# Mutations in a minibinder against a YwqK family antitoxin

The target was a YwqK family toxin-antitoxin system antitoxin from Flavobacteriales.

Target sequence: MSYSYHSYHKVITAFIFLAWGVFHFVIKEDNKFEYNNGQKKRSGSVKENKNNGIWTWYYDNGVKNMEGNFINGKREGKWITWDTVGNKIIECEYINDQLNGEYILWNSNKEITQKMIYKNDYPI

Starting binder sequence: MPPPPSADRLPAAHREARAYLAGDGDATLERLVEIYRPGDDDDDDAPIVRAFEDLLKVLRDRQ

The two are predicted to dock like this:
């Protein structure tokens, strides 16, 4: 049936396009919530489409990367950043997304290497 | 070499920042800015990018 295999070419071509579309639209879309090993990338709440409350980011080994508070989508209060083994490297303070308070850096030996004081993003 | 996905940027830039703070990587400041340029407002990793921009600001301010 020569006419039927011509129809098979059209069906196979359509299936390839549909399978490719499903793969790229549904299956290949990057997972914004989890690493490939199932570890959560971040955790926190949203209010009125803005980050609100305590937010935590993680490395793929489950160790915290960064944590701090949001009020109406703006960083507020103490924020901490850690390295991949859980040692603190940055601790700073924000008011309304601006550096305001101490900004502290640690080296890999857990020693403070810098302490700056800021007011509204300006060092004082 | 394709650019890394945004989710893969965090471990690399974090290693660069830690090396800089240890005094090993003074050339990484420009690379951190390039790796972690802010994206769209609804990028879930935008706060991390802003935190690295603040780190770069602090390192510049101390000079």
């Amino acid at each position: 049936m020569s006419y039927s295999y011509h129809s098979y070419h059209k069906v196979i071509t359509a299936f390839i396009f549909l399978a490719w579309g499903v793969f790229h639209f549904v299956i290949k879309e990057d997972n914004k919530f989890e690493y490939n090993n199932g570890q959560k990338k971040r955790s926190g709440s949203v209010k009125e489409n803005k980050n609100n409350g305590i937010w935590t980011w993680y490395y793929d080994n489950g160790v915290k990367n960064m944590e701090g508070n949001f009020i109406n989508g703006k960083r507020e209060g103490k924020w901490i950043t850690w390295d991949t083994v859980g040692n603190k490297i940055i601790e700073c303070e924000y008011i309304n997304d601006q550096l305001n308070g101490e900004y502290i850096l640690w080296n890999s030996n857990k020693e403070i290497t810098q302490k700056m004081i800021y007011k509204n993003d300006y060092p004082i | 070499m394709p650019p890394p996905p945004s989710a893969d940027r965090l471990p690399a830039a974090h290693r660069e920042a830690r090396a800089y703070l240890a005094g090993d990587g003074d050339a990484t400041l420009e690379r951190l800015v390039e790796i972690y340029r802010p994206g769209d407002d609804d990028d879930d990793d935008a706060p991390i990018v802003r935190a690295f921009e603040d780190l770069l600001k602090v390192l510049r301010d101390r000079q």

All structures and binding effects described here were computed, not measured.

## Leu21 to Ile

Carrying Leu21 to Ile, the binder was predicted to bind about as well as the parent sequence (the best design so far), which was retained. Neither side chain at this first-helix position made steady contact with the target.

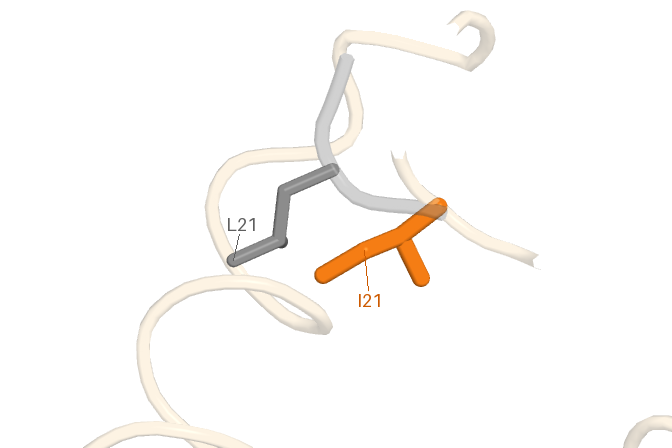
Leu21 to Ile, with no target residue near enough to draw; close-ups show old side chains in gray, new ones in orange and target residues in blue. The close-ups each come from a single predicted structure, whose polar contacts are dashed; the text follows the consensus of the predictions, so the two can differ.

## Pro5 to Ser, Leu10 to Phe

The modelled grip of this double mutant loosened, and it was discarded. Its placement became uncertain, although neither original residue had touched the target consistently, so the contacts offered no explanation.

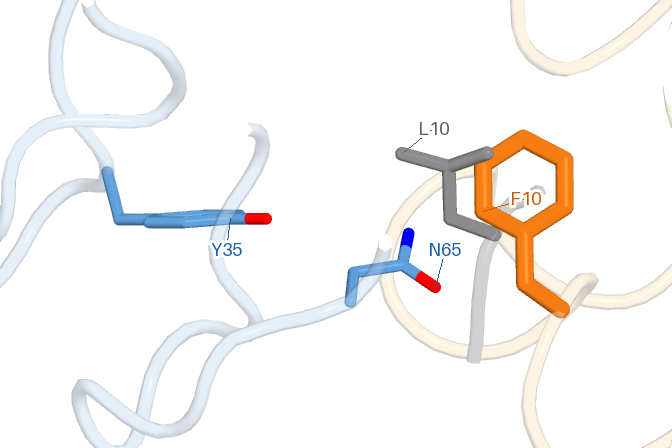
Leu10 to Phe, with target Tyr35 and Asn65.

## Ala7 to Val, Arg18 to Tyr, Ile48 to Leu, Leu59 to Phe

This mutant was expected to fall far behind the parent sequence, and could not be positioned reliably. Only Ile48, in the third helix, had made firm contact, against target Trp57. Altered branching may have spoiled that fit, but the other mutations could equally have been responsible.

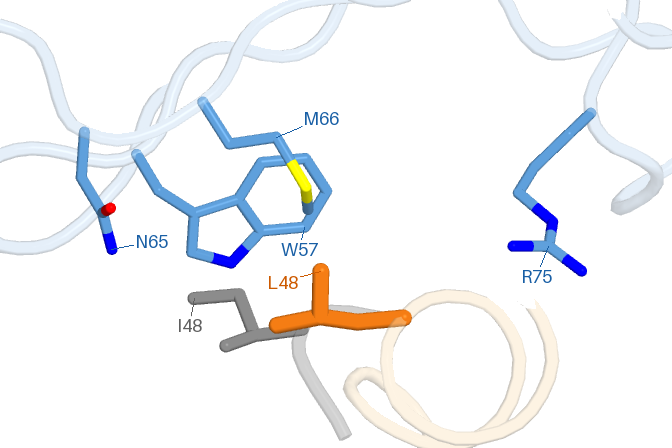
Ile48 to Leu, with target Trp57, Asn65 and Met66.

## Pro5 to Ser, Arg18 to Gln

These mutations were predicted to strengthen binding, and both were carried forward. Ser5 made no steady contact, but Gln18, unlike the arginine, lay against target Asn107 and Thr113, hydrogen bonding to the latter. The binder shifted, bringing its Pro11 onto target Tyr59 and letting its His14 hydrogen bond to the backbone of target Trp106. The shorter, neutral amide plausibly helped seat the first helix, though it was not tested alone.

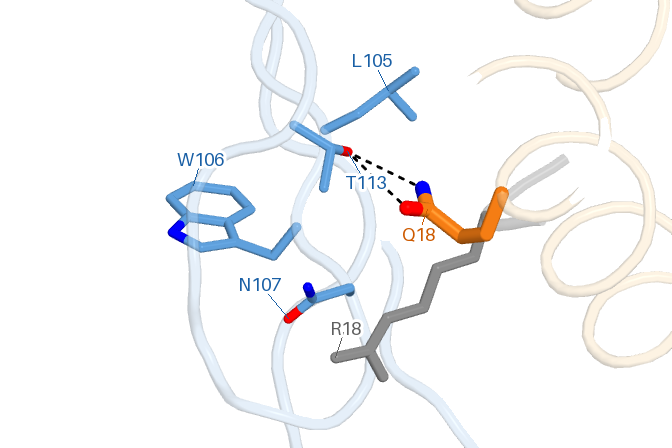
Arg18 to Gln, with target Trp106, Asn107 and Thr113.

## Val33 to Ile, Arg50 to Lys, Lys57 to Arg, Val58 to Ala

With these mutations the design was probably a much weaker binder, lacking any dependable placement. Lys57 had rested on target Leu99, Tyr118 and Asp121, and Val58 on target Tyr103 and Tyr118. Enlarging one and trimming the other may have disrupted this shared patch.

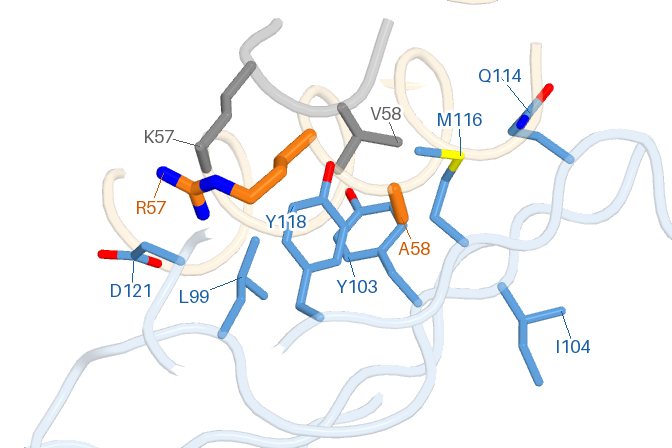
Lys57 to Arg and Val58 to Ala, with target Leu99, Tyr103, Tyr118 and Asp121.

## Asp8 to Trp, Gln18 to Met, Pro47 to Met, Leu55 to Trp

The computed grip loosened sharply, and no clear binding mode emerged. Methionine could not reproduce the side-chain hydrogen bond of Gln18, while tryptophan may have been too bulky where Leu55 met target Leu105. The causes could not be separated.

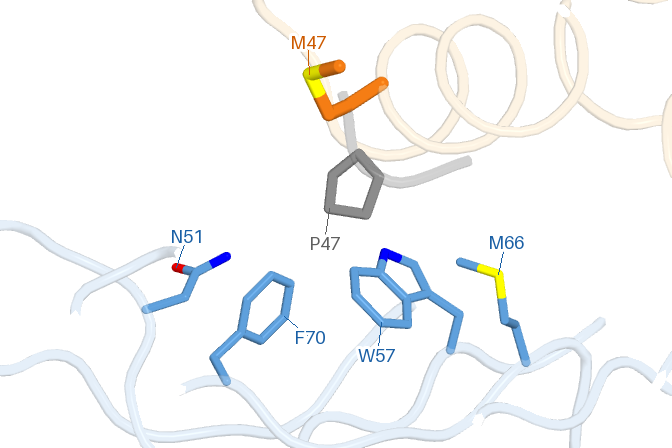
Pro47 to Met, with target Trp57 and Phe70.

## Pro47 to Ala

Pro47 to Ala was expected to come out far behind the parent sequence. The proline, early in the third helix, had packed against target Trp57 and Phe70, whereas the mutant had no reliable placement. A methyl group presumably covered too little of this aromatic surface.

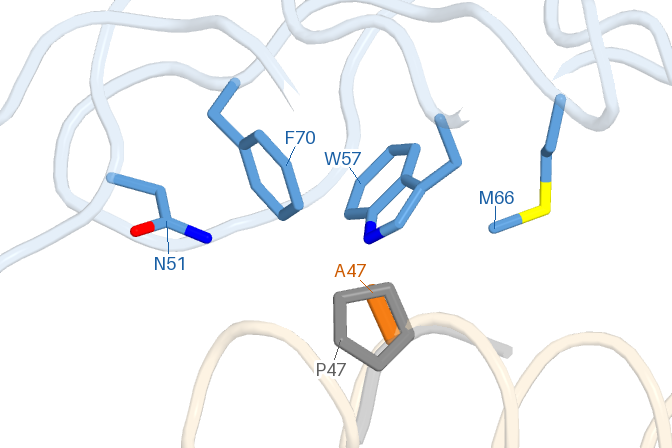
Pro47 to Ala, with target Trp57 and Phe70.

## His14 to Arg, Arg50 to Lys

There was reason to expect weaker binding from this pair. Lys50 preserved the salt bridge to target Asp97, but Arg14 lost the histidine's contacts with target Ile89 and Trp106. The binder shifted and its Gln18 lost the hydrogen bond to target Thr113, suggesting that the damage lay in the first helix.

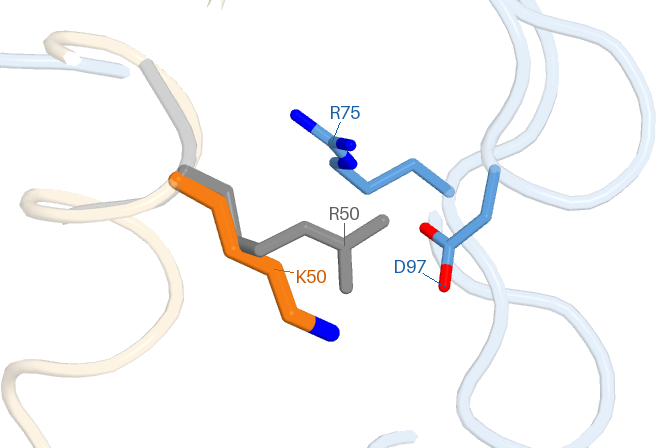
Arg50 to Lys, with target Arg75 and Asp97.

## His14 to Asp, Arg50 to Met

Carrying these mutations, the binder was probably weaker than the parent sequence. Asp14 still touched target Ile89 but lacked the hydrogen bond to the Trp106 backbone, which binder Gln18 now contacted. Met50 lay against target Arg75 without a salt bridge to Asp97. Either mutation could have contributed.

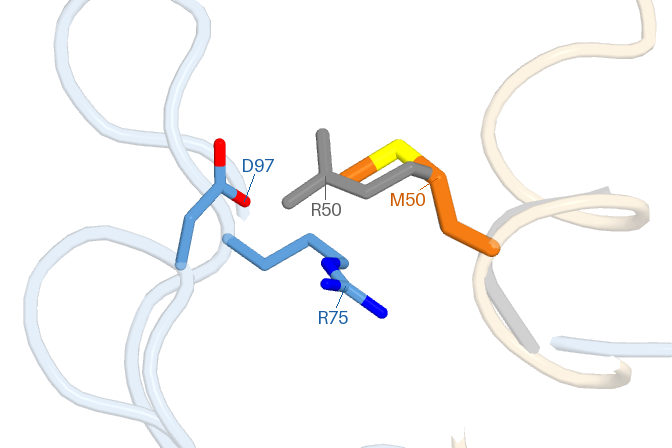
Arg50 to Met, with target Arg75 and Asp97.

## Val58 to Glu

The modelled grip of the Val58 to Glu mutant loosened greatly, leaving its position unresolved. Valine had packed against target Tyr103 and Tyr118, where a carboxylate would probably shed water without finding a compensating charge.

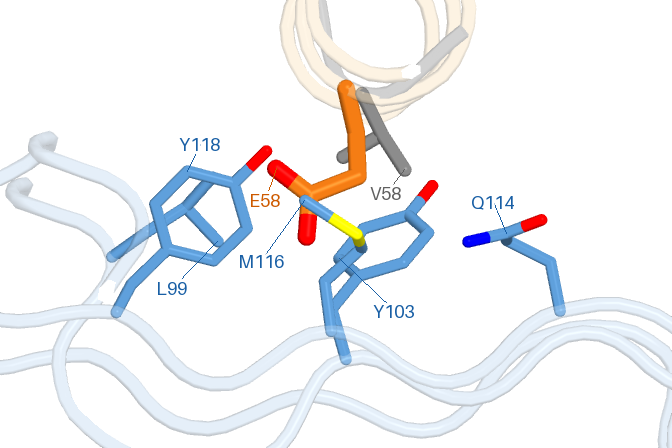
Val58 to Glu, with target Tyr103 and Tyr118.

## Ala7 to Lys, Ile48 to Leu

This mutant was predicted to trail the parent sequence by a wide margin, without a credible binding mode. Ala7 had only grazed the target, while Ile48 had rested on target Trp57 and Met66. Leu48 had now accompanied two large losses, but both times position 7 had also changed.

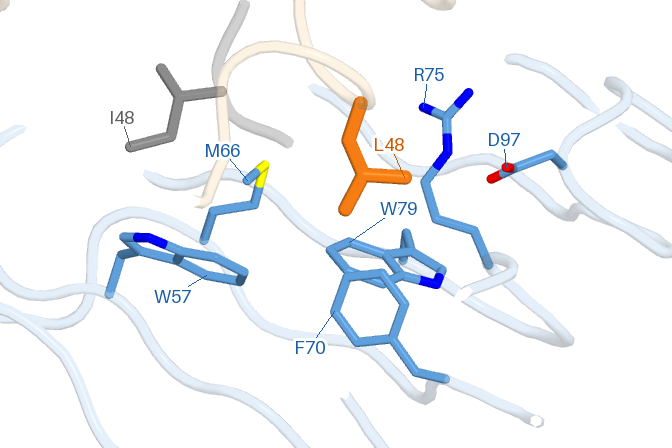
Ile48 to Leu, with target Trp57, Met66 and Phe70.

## Asp8 to Phe, Gln18 to Asn, Asp42 to Gln, Pro47 to Gly

Much weaker binding was expected from this set, which could not be placed with confidence. Glycine removed the ring that had covered target Trp57 and Phe70, probably enough by itself given the alanine mutant. Asn18 may also have been too short to reach target Thr113.

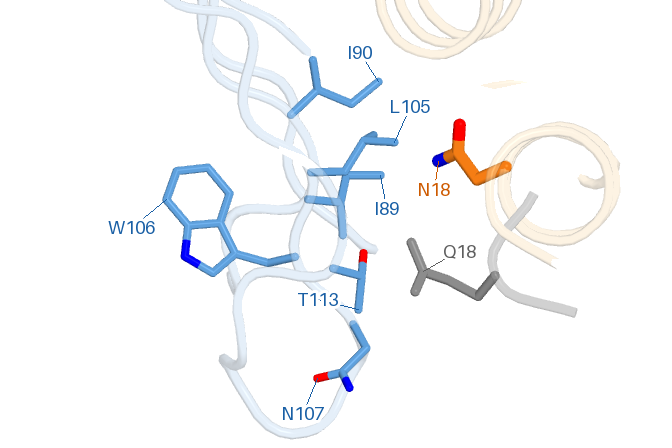
Gln18 to Asn, with target Trp106, Asn107 and Thr113.

## Arg50 to His, Leu55 to Ile

With this pair the design was probably a far weaker binder, and its placement was uncertain. Histidine was unlikely to keep the salt bridge to target Asp97, and β-branched isoleucine might fit target Leu105 less well than leucine had.

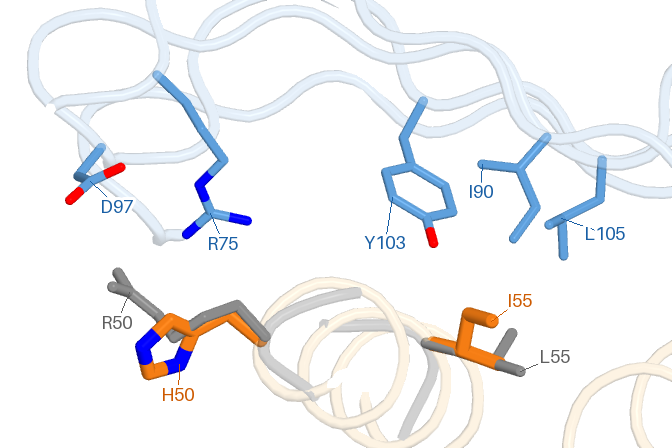
Arg50 to His and Leu55 to Ile, with target Arg75, Asp97 and Leu105.

## Ala7 to Pro, Asp8 to Glu, Leu10 to Phe, Pro11 to Asp

The predicted grip tightened greatly, and this mutant became the parent sequence. Where alanine and leucine had only brushed the target, Pro7 packed against its Tyr59 and Asn65, and Phe10 against its Thr81 and Ile90. Asp11 kept the contact with target Tyr59 and added Thr84, while Glu8 sat near the like charge of target Asp60.

Fuller packing of the first helix probably explained the gain, though no mutation was isolated. Phe10 had earlier accompanied a predicted loss, so its value may have depended on its neighbours.

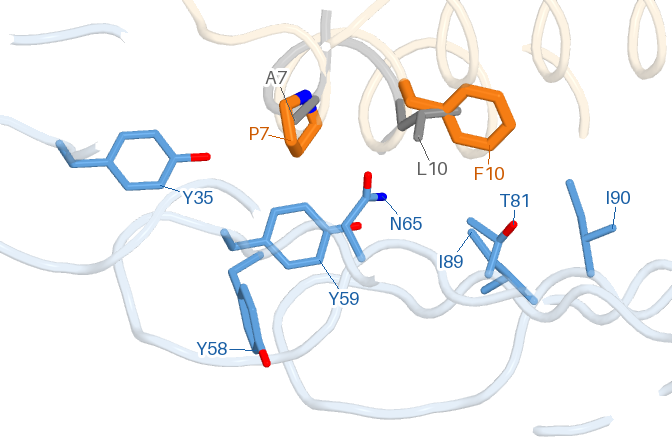
Ala7 to Pro and Leu10 to Phe, with target Tyr59, Asn65, Thr81 and Ile90.

## Pro47 to Tyr

Pro47 to Tyr was expected to come out roughly level with the parent sequence, and was not kept. Tyrosine still covered target Trp57 and Phe70 and also reached Arg75, but binder Asp42 and Asp44 lost their salt bridges to target Arg42. A ring of either kind apparently served here.

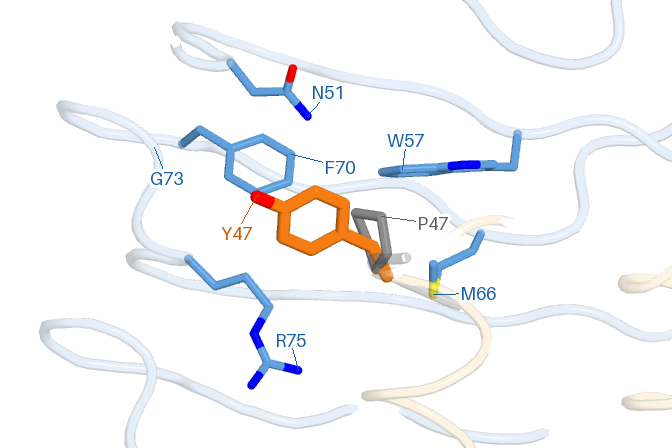
Pro47 to Tyr, with target Trp57, Phe70 and Arg75.

## Gln18 to Arg, Leu55 to Ile

These mutations were predicted to weaken binding severely. Arg18 touched target Ile89 and gave up the glutamine's hydrogen bonds to Trp106 and Thr113, while Ile55 met target Ile90 instead of Leu105. Binder residues Phe10, Asp11 and His14 also lost contacts, suggesting an unseated first helix, though either mutation could have caused this.

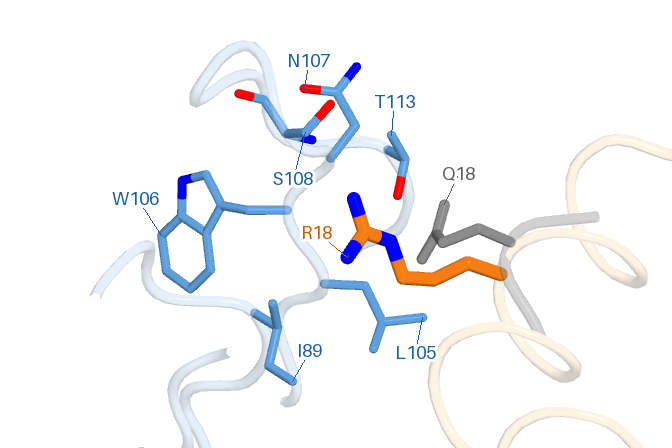
Gln18 to Arg, with target Ile89, Trp106 and Thr113.

## Asp54 to Met

Carrying Asp54 to Met, the binder was probably far weaker, and no trustworthy placement was found. This third-helix aspartate had formed a salt bridge with target Arg75 and a hydrogen bond with target Tyr94. Methionine could replace neither, which likely explained the loss.

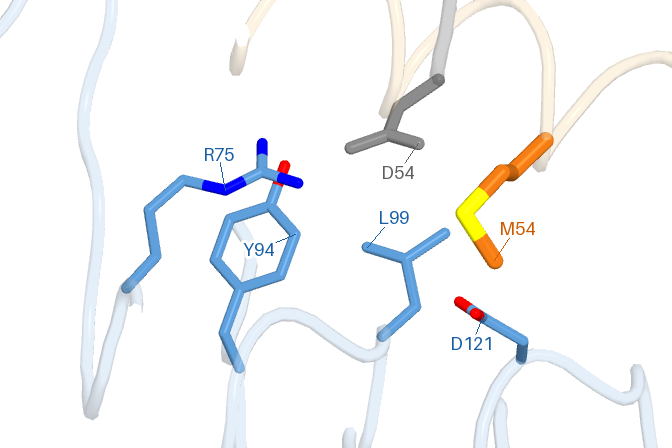
Asp54 to Met, with target Arg75, Tyr94 and Leu99.

## Arg50 to Glu

The modelled grip of the Arg50 to Glu mutant tightened, and it was carried forward. Arginine had paired with target Asp97 while crowding the positive charge of target Arg75. Glutamate reversed this arrangement, bridging to Arg75 while lying near Asp97. Complementing Arg75 therefore seemed to matter more.

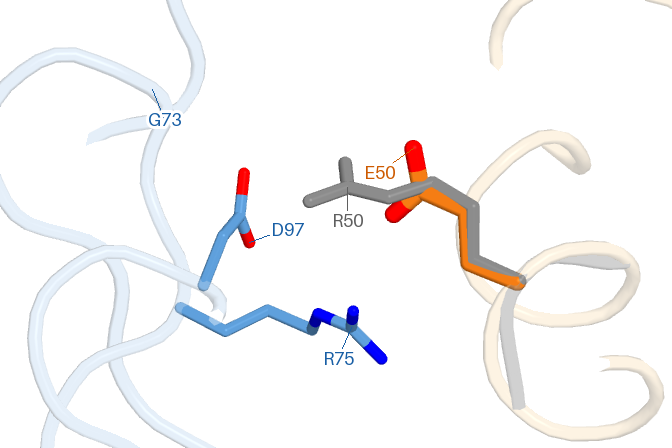
Arg50 to Glu, with target Arg75 and Asp97.

## Leu21 to Phe, Asp45 to Ser, Lys57 to Ile, Leu59 to Asp

This mutant was expected to finish far behind the parent sequence, with no well-defined binding mode. Ser45 could not form the salt bridge to target Arg42, and Ile57 could not supply the lysine's hydrogen bond to the backbone of target Asp121. Asp59 may also have destabilised the third helix, so no single cause could be assigned.

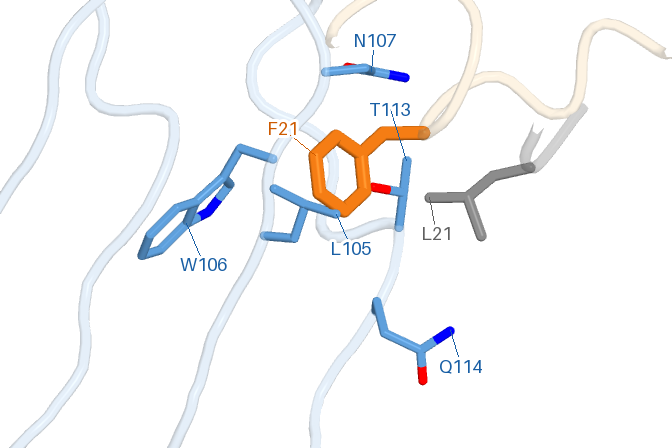
Leu21 to Phe, with target Leu105, Thr113 and Gln114.

## The final design and the target's preferences

The best design combined Ser5, Pro7, Glu8, Phe10, Asp11, Gln18 and Glu50. It had a confidently modelled interface and was predicted to bind far better than the starting design.

Final binder sequence: MPPPSSPERFDAAHREAQAYLAGDGDATLERLVEIYRPGDDDDDDAPIVEAFEDLLKVLRDRQ

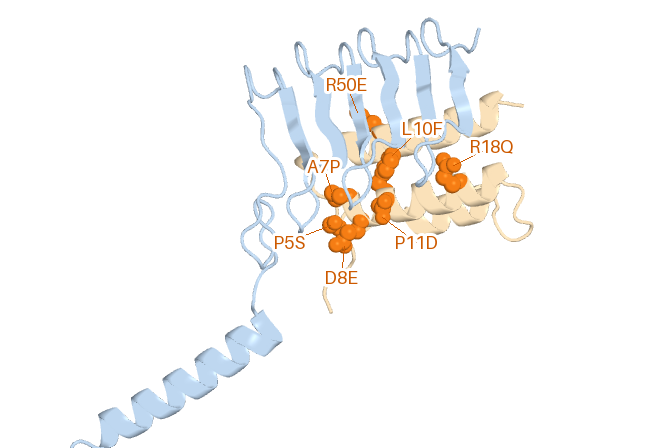
The final complex, with the target in pale blue, the binder in pale orange and side chains differing from the start as orange spheres.

Along the binder's third helix, single mutations gave the clearest evidence. The predictions favored a ring at position 47 over target Trp57 and Phe70, acids at 50 and 54 beside target Arg75, and nonpolar valine at 58 against target Tyr103 and Tyr118. Less directly, they supported keeping binder Ile48, Leu55 and Lys57, and the acidic residues facing target Arg42.

In the first helix, where mutations at the interface came in groups, the predictions favored binder Pro7, Phe10 and Asp11 together against target Tyr59, Thr81, Thr84 and Ile90, with binder His14 and Gln18 hydrogen bonding around target Trp106 and Thr113.

They disfavored shrinking binder position 47, removing the carboxylate at 54 and placing one at 58. Arginine at 14 or 18 and leucine-isoleucine exchanges at 48 or 55 also accompanied predicted losses, although none was tested alone.